Substitutions in a nanobody directed at the methyltransferase RsmD

The target was bacterial ribosomal RNA small subunit methyltransferase D: MGKLRIIAGRWKRRTLRFPEGAGVRPTPDRVRETLFNWLAPRLPGARCLDLFAGSGALGFEAASRGASEVVLVEQSARLARWLRETASALGAEAVRVVQADALAWLQGFPAERYDIVFIDPPFARGELLEGACRRLHEGGWLAPGALVYLECAAPESALALPEGWRVPRSGKAGGVRYYLAAPSACG

The starting design was a nanobody of 125 residues: QVQLVESGGGSVQAGGSLRLSCAASGSISSFKAVGWFRQAPGKEREGVAALSTRLGLTYYADSVKGRFTVSLDNAKNTVYLQMNSLKPEDTALYYCAASDSFYFSGIREEVYNYWGQGTQVTVSA

Backbone model:
């Protein structure tokens, strides 16, 4: 069992234990602190989508800090079950778990647009990330002023982001780069 | 208890038009999506068109794209399917369906919880 610590909010310092060996690597605490400091003005009441939920590190942190709705998309049946059980144990009524392949699921349309989207695909590789961004952009998934978190190895200049997307914030930790993209200039 | 009732089916020659209606006993805008499915004899039921009730986003199966239009009239609590340029392969029993799923993925049959009994559309060559 791996460990995940919620940093702030309703479940501050709560340790969650997730199944190891499912290819799960939670975003490091330092990166999550930086990201959620950037998101702080937007997070209360936000609708959030965690497209490659894994351990739920990003989605549960968002819910802990006041997101009104958090959808966790996870392809692994074992991880999806664990995510549901964990949400139940926390009393996290804002969290919903969808077992699905993220890119296939994005071919539909949402019930509501999302304010914040996390894209942290397994192995931090760009094909899944670029596909997800394109489908979010074209499929009507993003609310006005939405922010999209991207975690990958590629430098910003190599990202194939949809037209009009800007990257106001970025960082690097170890061999991994992370970006906060803004699909709309108004936000 | 929500009930959906389809109407407007019938027989028409190829190239013709029909408009299907689906009346809901409860407020149709309280659902997240409404849609139309069809089942031809000997085939599986398939999604035809769907509409997000809040966002106005639509889905159409490739076989009907450009010919069919789904719409919603909130004042009349009614969903419509306008079917133009009808072809014999459009012959089927057409169902109205609604979904209250908050995560919703368009025309996936498994997320639709409320179903009408169907109205027959027959298109002759």
């Amino acid at each position: 069992m791996g460990k995940l610590r919620i940093i702030a909010g309703r479940w501050k310092r709560r340790t969650l234990r997730f199944p190891e060996g499912a290819g799960v690597r939670p975003t490091p605490d330092r990166v999550r602190e930086t990201l959620f400091n950037w998101l702080a003005p937007r997070l209360p009441g936000a609708r959030c989508l965690d497209l490659f939920a894994g351990s739920g590190a990003l989605g549960f942190e968002a819910a802990s800090r006041g997101a009104s709705e958090v959808v966790l998309v996870e392809q692994s049946a074992r991880l999806a079950r664990w995510l549901r059980e964990t949400a139940s144990a926390l009393g996290a009524e804002a969290v919903r778990v969808v077992q699905a392949d993220a890119l296939a699921w994005l071919q539909g349309f949402p019930a509501e647009r999302y304010d914040i989207v996390f894209i942290d695909p397994p192995f931090a590789r760009g094909e899944l990330l670029e596909g997800a961004c394109r489908r979010l952009h074209e499929g009507g998934w993003l609310a006005p002023g939405a922010l999209v978190y991207l975690e990958c190895a590629a430098p910003e200049s190599a990202l194939a982001l949809p037209e009009g997307w800007r990257v106001p914030r970025s960082g690097k930790a170890g061999g991994v780069r992370y970006y906060l993209a803004a699909p709309s200039a108004c936000g | 208890q929500v009930q959906l009732v389809e109407s407007g089916g019938g027989s028409v020659q190829a190239g013709g038009s029909l408009r299907l209606s689906c009346a809901a006993s409860g407020s149709i805008s309280s659902f997240k999506a409404v849609g139309w499915f069809r089942q031809a004899p000997g085939k599986e039921r398939e999604g035809v068109a769907a509409l997000s009730t809040r966002l106005g986003l639509t889905y159409y199966a490739d076989s009907v794209k450009g010919r069919f239009t789904v719409s919603l009239d909130n004042a009349k609590n009614t969903v419509y399917l306008q079917m133009n340029s009808l072809k014999p392969e459009d012959t089927a029993l057409y169902y109205c369906a609604a979904s209250d799923s908050f995560y919703f993925s368009g025309i996936r049959e498994e997320v639709y919880n409320y179903w009408g009994q169907g109205t027959q559309v027959t298109v002759s060559a």

Residues are numbered sequentially along each chain, without an antibody numbering scheme. All structures and binding outcomes here were computed, and none was measured in an experiment.

The site comprised a strand surface carrying target E69, V71, R96 and V98, the helix residue W105, and a loop running through F109, P110, A111, E112 and R113. The nanobody's CDR2 lay against that loop, CDR3 reached the strands, W105 and the loop, and K32 of CDR1 paired with target E112. Each variant was made from, and compared with, the best design so far, called the parent sequence.

S101M replaced a CDR3 serine that only grazed target A111. Predicted affinity was much lower, and the variant could not be placed reliably on the target. So slight a contact does not explain the loss, though the longer methionine may have disturbed the shape of CDR3.

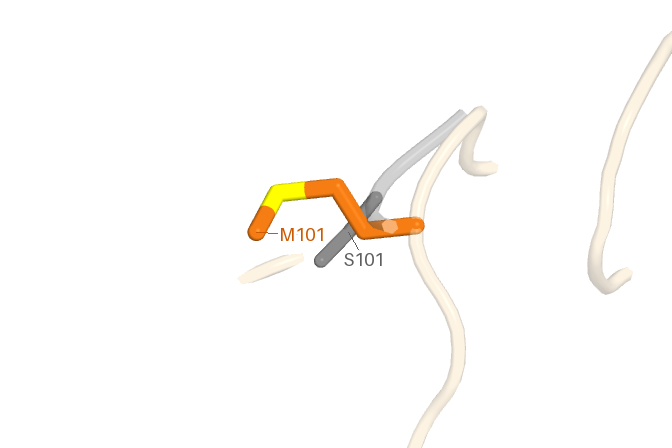
S101M laid onto the parent's pose, with the old side chain gray and the new one orange; target residues, blue in these close-ups, are too distant to be drawn here. Each close-up shows one of several predicted models, with close polar atoms joined by dashes; only those that persist from model to model count as bonds in the text.

In CDR2, R54Y changed an arginine that packed against target E112 and formed a salt bridge with it. This variant was expected to be a far weaker binder. Its pose was uncertain, but tyrosine has no positive charge to offer the glutamate, which suggests that the ion pair mattered.

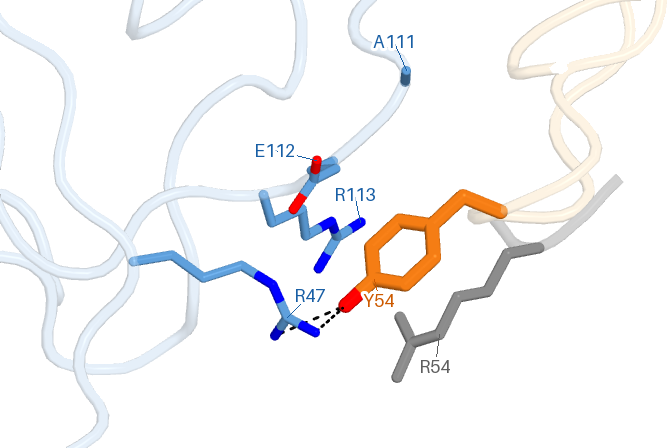
R54Y with target R47, A111, E112 and R113.

F104A shortened a CDR3 side chain that rested on target F109 and A111. Predicted affinity rose, and the variant became the parent sequence. The alanine packed against target W105, while binder F102 left target E69 and gained contact with F109, P110 and A111. Binder R54 lost its packing on E112. Removing the ring probably let CDR3 settle more comfortably: a large side chain can make contacts and still hinder the overall fit.

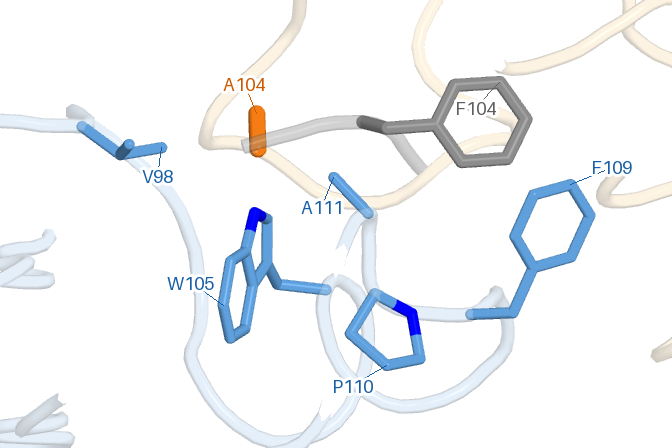
F104A with target V98, W105, F109, P110 and A111.

Binder S105 lay against target W105 and hydrogen-bonded to its backbone. With S105Y, predicted affinity fell sharply. The tyrosine still touched W105, but the hydrogen bond was gone, and binder F102 shifted from the target loop toward R96. The position seemed to need a small side chain that could bring a hydroxyl close to the target.

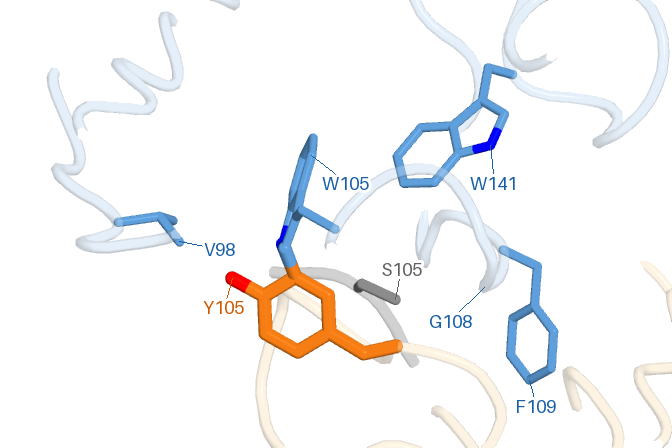
S105Y with target V98, W105, G108, F109 and W141.

S105D put an aspartate in place of the same serine, the partner of target W105. A much weaker binder was expected, and no dependable pose emerged. Aspartate is fairly small, but it normally cannot donate a hydrogen bond, and burying its charge beside aromatic residues would probably be costly.

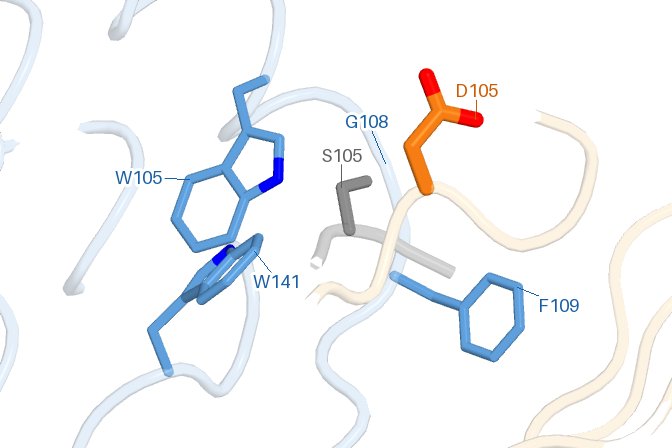
S105D with target W105, G108, F109 and W141.

Further along CDR3, R108L replaced an arginine that hydrogen-bonded to the backbone of target Q99. Predicted affinity was lower. The leucine made no lasting contact with the target, presumably because it had neither the reach nor the hydrogen-bond donors of arginine.

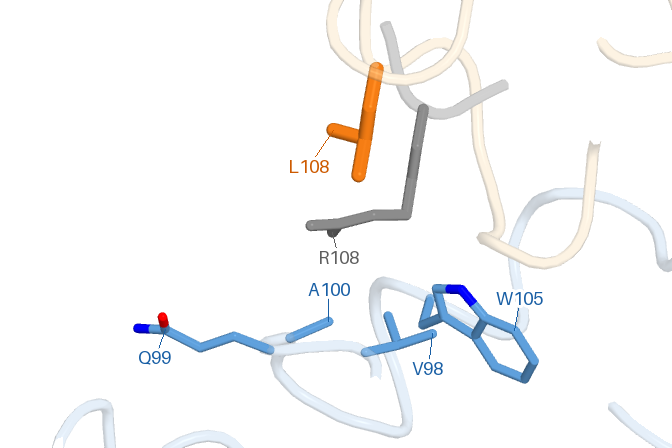
R108L with target V98, Q99, A100 and W105.

L55Q/T58L/A104Y altered CDR2 and CDR3 together. In the parent, L55 packed on target P110, T58 brushed F109, and binder A104 met W105. The variant was expected to bind far more weakly, and its placement was unreliable. Restoring a ring at position 104 may have undone the benefit of alanine, but the CDR2 substitutions could also have been responsible.

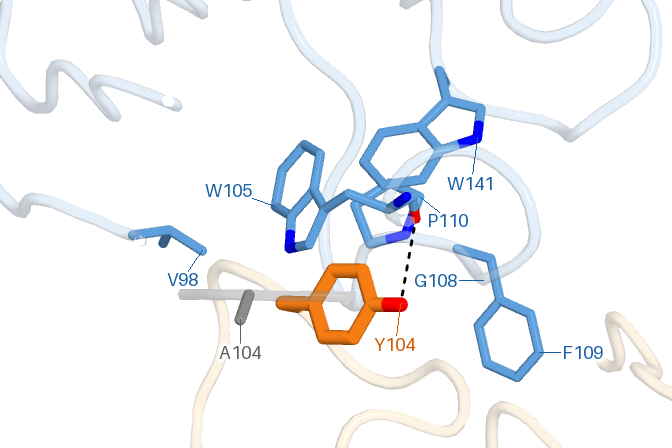
A104Y with target V98, W105, G108, F109, P110 and W141.

S52G removed a CDR2 side chain that sat against target F109. Predicted affinity declined. Glycine hardly reached the ring, and binder F102 lost its contacts with F109, P110 and A111. The serine probably supplied useful packing, and glycine may also have made CDR2 more flexible.

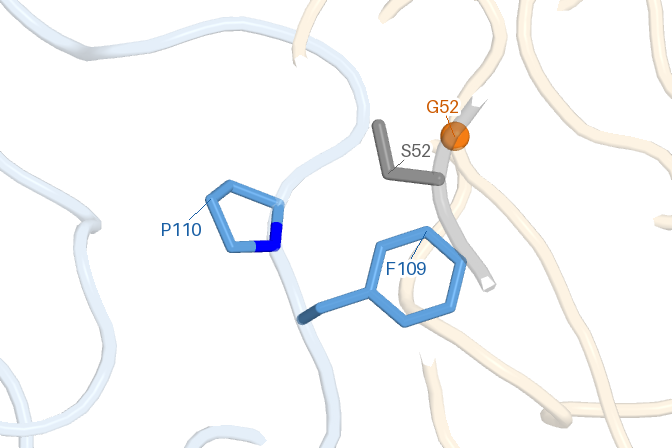
S52G with target F109 and P110.

Y103T exchanged a CDR3 tyrosine lying on target R96 and V98 for threonine. The result was expected to be a stronger binder and was carried forward as the parent sequence. Threonine kept those contacts and added V71. Binder F102 moved from F109 and P110 to E69 and V71, and K32 packed on A111, although L57 lost touch with G140. A short, branched side chain apparently let this part of CDR3 sit closer to the valines of the strands.

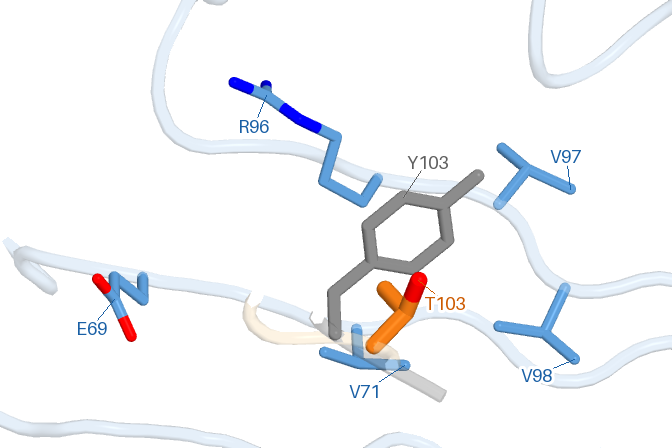
Y103T with target E69, V71, R96, V97 and V98.

S52N lengthened the CDR2 serine that packed on target F109. Predicted affinity was far below the parent's. Yet the asparagine stayed on F109 and hydrogen-bonded to the backbone of P110 and A111, and binder G106 gained a backbone hydrogen bond with F109. Meanwhile, K32 lost its packing on A111 and L55 on P110. These contacts do not readily explain so large a drop, and they show that added hydrogen bonds need not improve a design.

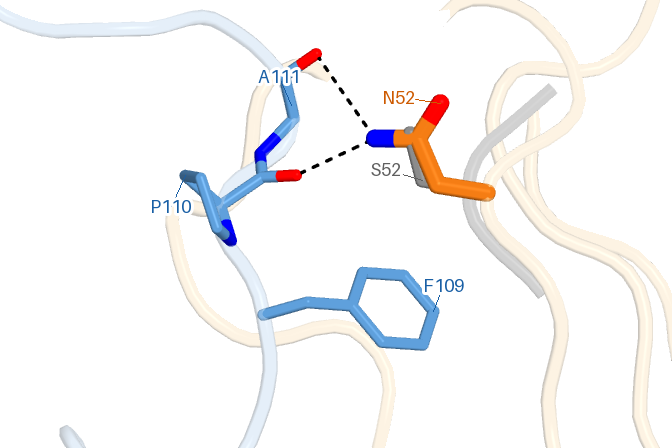
S52N with target F109, P110 and A111.

L55R/A104P/G106S changed a leucine that lay on target P110, E112 and R113, an alanine whose backbone hydrogen-bonded to that of A111, and a glycine that skimmed G108 and F109. Predicted affinity dropped steeply, with no trustworthy pose. Proline restricts the backbone and lacks an amide hydrogen, arginine could be repelled by target R113, and serine needs more room than glycine. The variant could not distinguish among these possibilities.

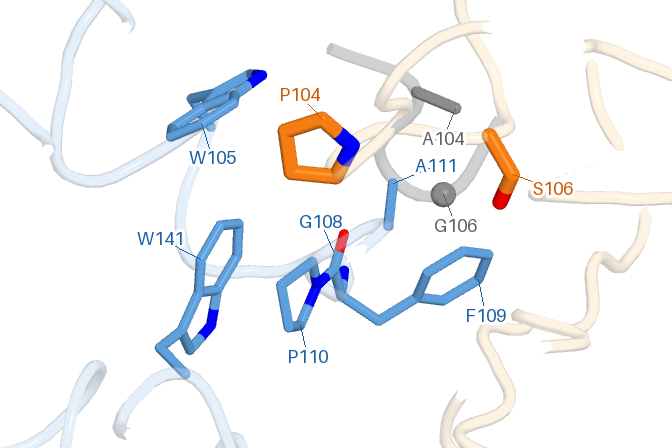
A104P and G106S laid onto the parent's pose, with target W105, G108, F109, P110, A111 and W141.

S105P returned to the CDR3 serine, which in this parent packed on target W105 and hydrogen-bonded to the backbone of W105 and F109. The variant was expected to be a much weaker binder, and its position on the target was unresolved. Proline removes both the hydroxyl and the backbone amide hydrogen, so it probably could not sustain those bonds.

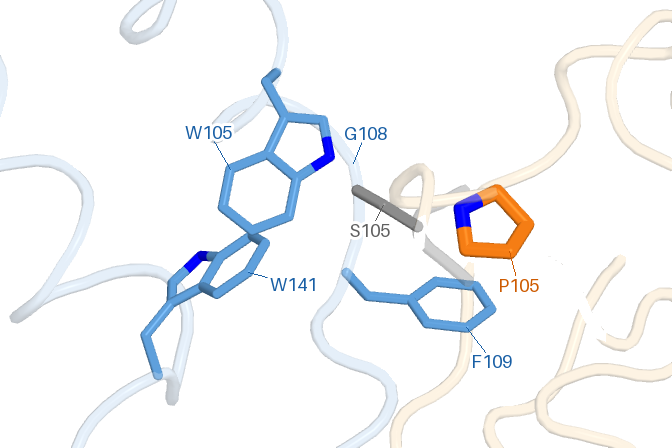
S105P with target W105, G108, F109 and W141.

S52N/F102R/I107H combined the CDR2 asparagine with substitutions in CDR3. Beforehand, S52 touched target F109, F102 lay on E69, V71 and R96, and I107 had no consistent target contact. Predicted affinity was higher, making this the new parent sequence.

R102 formed salt bridges with target E69 and E112, despite coming near the positive charges of R47 and R96. H107 packed on target W105 and hydrogen-bonded to the backbone of target A104. N52 again bonded to the backbone of P110 and A111. Binder L57 regained G140, while L55 lost its packing on P110 and E112, and K32 on A111. Since S52N alone had fared badly in the same parent, the CDR3 pair evidently made the difference, perhaps by anchoring both sides of the site. Their separate contributions remained unknown, as did whether asparagine helped in their company.

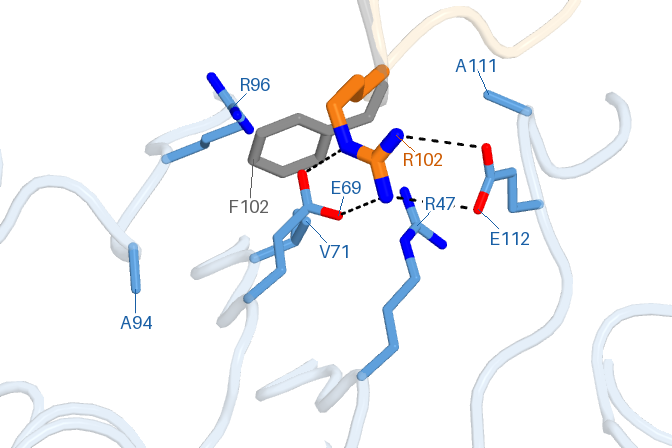
F102R with target R47, E69, V71, A94, R96, A111 and E112.

L57S replaced a CDR2 leucine that spanned target F109, P110 and G140. A far weaker binder was predicted. Of those contacts, serine kept only F109, and binder R102 also drew away from target R47 and R96. The small polar side chain likely left bare a nonpolar patch that leucine had covered.

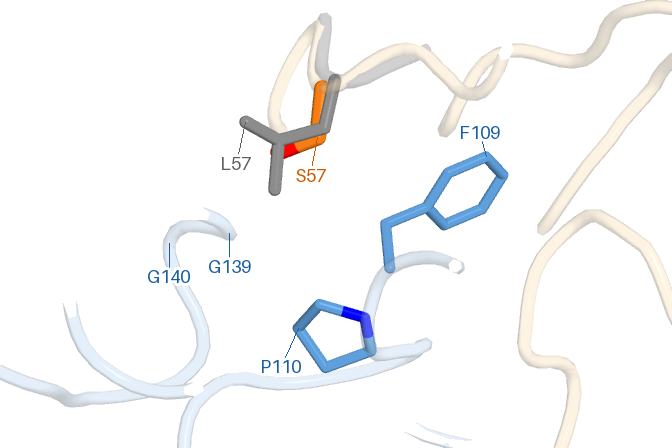
L57S with target F109, P110, G139 and G140.

T103F/S105T/R108Y was confined to CDR3. In the parent, T103 rested on target V71, R96 and V98, S105 hydrogen-bonded to W105 and the F109 backbone, and R108 packed on W105 while bonding to the Q99 backbone. Predicted affinity went down. F103 traded V98 for E69, T105 kept the bond to F109 but lost the one to W105, and Y108 packed on A100 and W105 without bonding to Q99. The lost hydrogen bonds and the return of a ring at 103 were all plausible causes, but none was isolated.

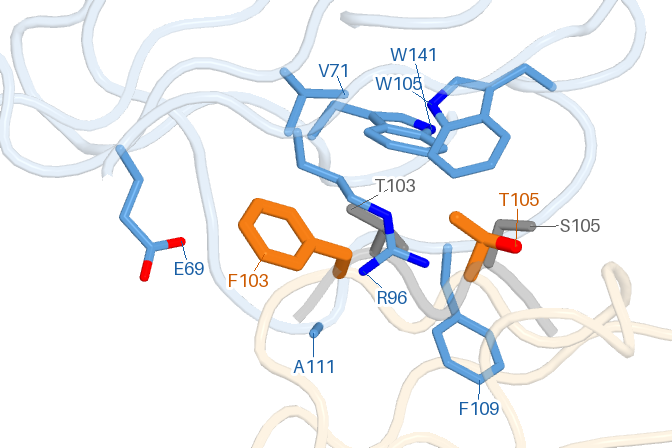
T103F and S105T with target E69, V71, R96, W105, F109, A111 and W141.

T58S/G106D/R108L changed a threonine and a glycine at the fringe of target F109, along with the arginine that contacted Q99 and W105. The variant was expected to be a much weaker binder and had no well-defined pose. R108L had already been unfavorable in an earlier parent, and aspartate may have added unwelcome bulk and charge near F109, though the blame could not be apportioned.

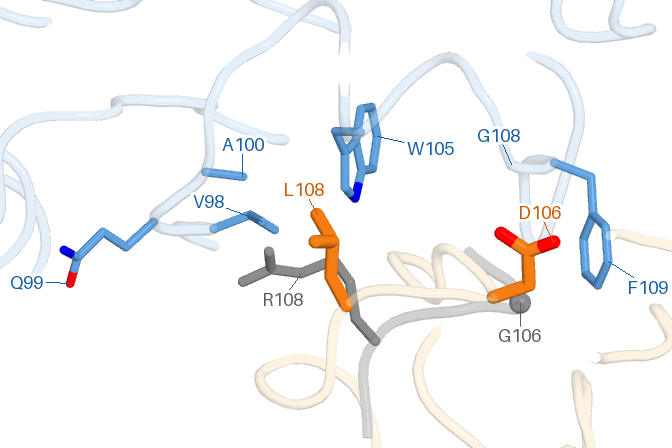
R108L and G106D with target V98, Q99, A100, W105, G108 and F109.

The best design overall carried S52N/F102R/Y103T/F104A/I107H. Its predicted affinity was much higher than that of the starting design, and its interface was modelled with confidence.

Its sequence was: QVQLVESGGGSVQAGGSLRLSCAASGSISSFKAVGWFRQAPGKEREGVAALNTRLGLTYYADSVKGRFTVSLDNAKNTVYLQMNSLKPEDTALYYCAASDSRTASGHREEVYNYWGQGTQVTVSA

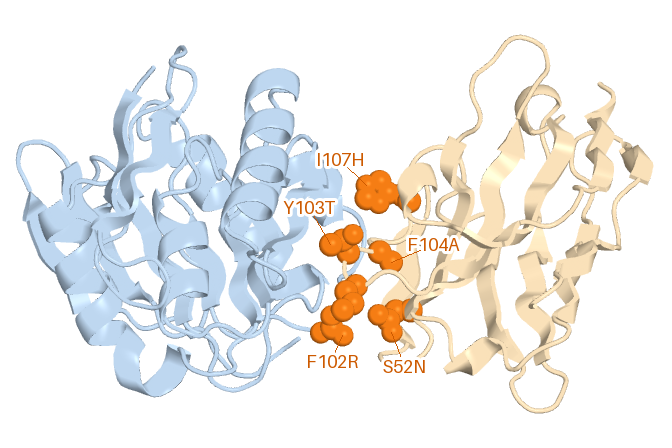
The final complex, with the target pale blue, the binder pale orange and the side chains that differ from the start as orange spheres.

The predictions favored a binder that surrounded target F109 with nonpolar contacts, supplied by A33, A50, L57 and Y59, with leucine at 57 extending to P110 and G140. They also favored positive charge facing target E112, from K32 and especially R54. The preferred CDR3 had compact side chains at its center: threonine at 103 against the strands, alanine at 104, and serine at 105 hydrogen-bonding to target W105 and F109. Arginine at 108 provided the reach to the Q99 backbone. Arginine at 102, bridging target E69 and E112, histidine at 107 beside W105, and asparagine at 52 were supported only as a set.

The predictions argued against aromatic rings at binder positions 103 to 105, aspartate or proline at 105, methionine at 101, and glycine or an unaccompanied asparagine at 52. They likewise disfavored giving up the arginines at 54 and 108 or the leucine at 57.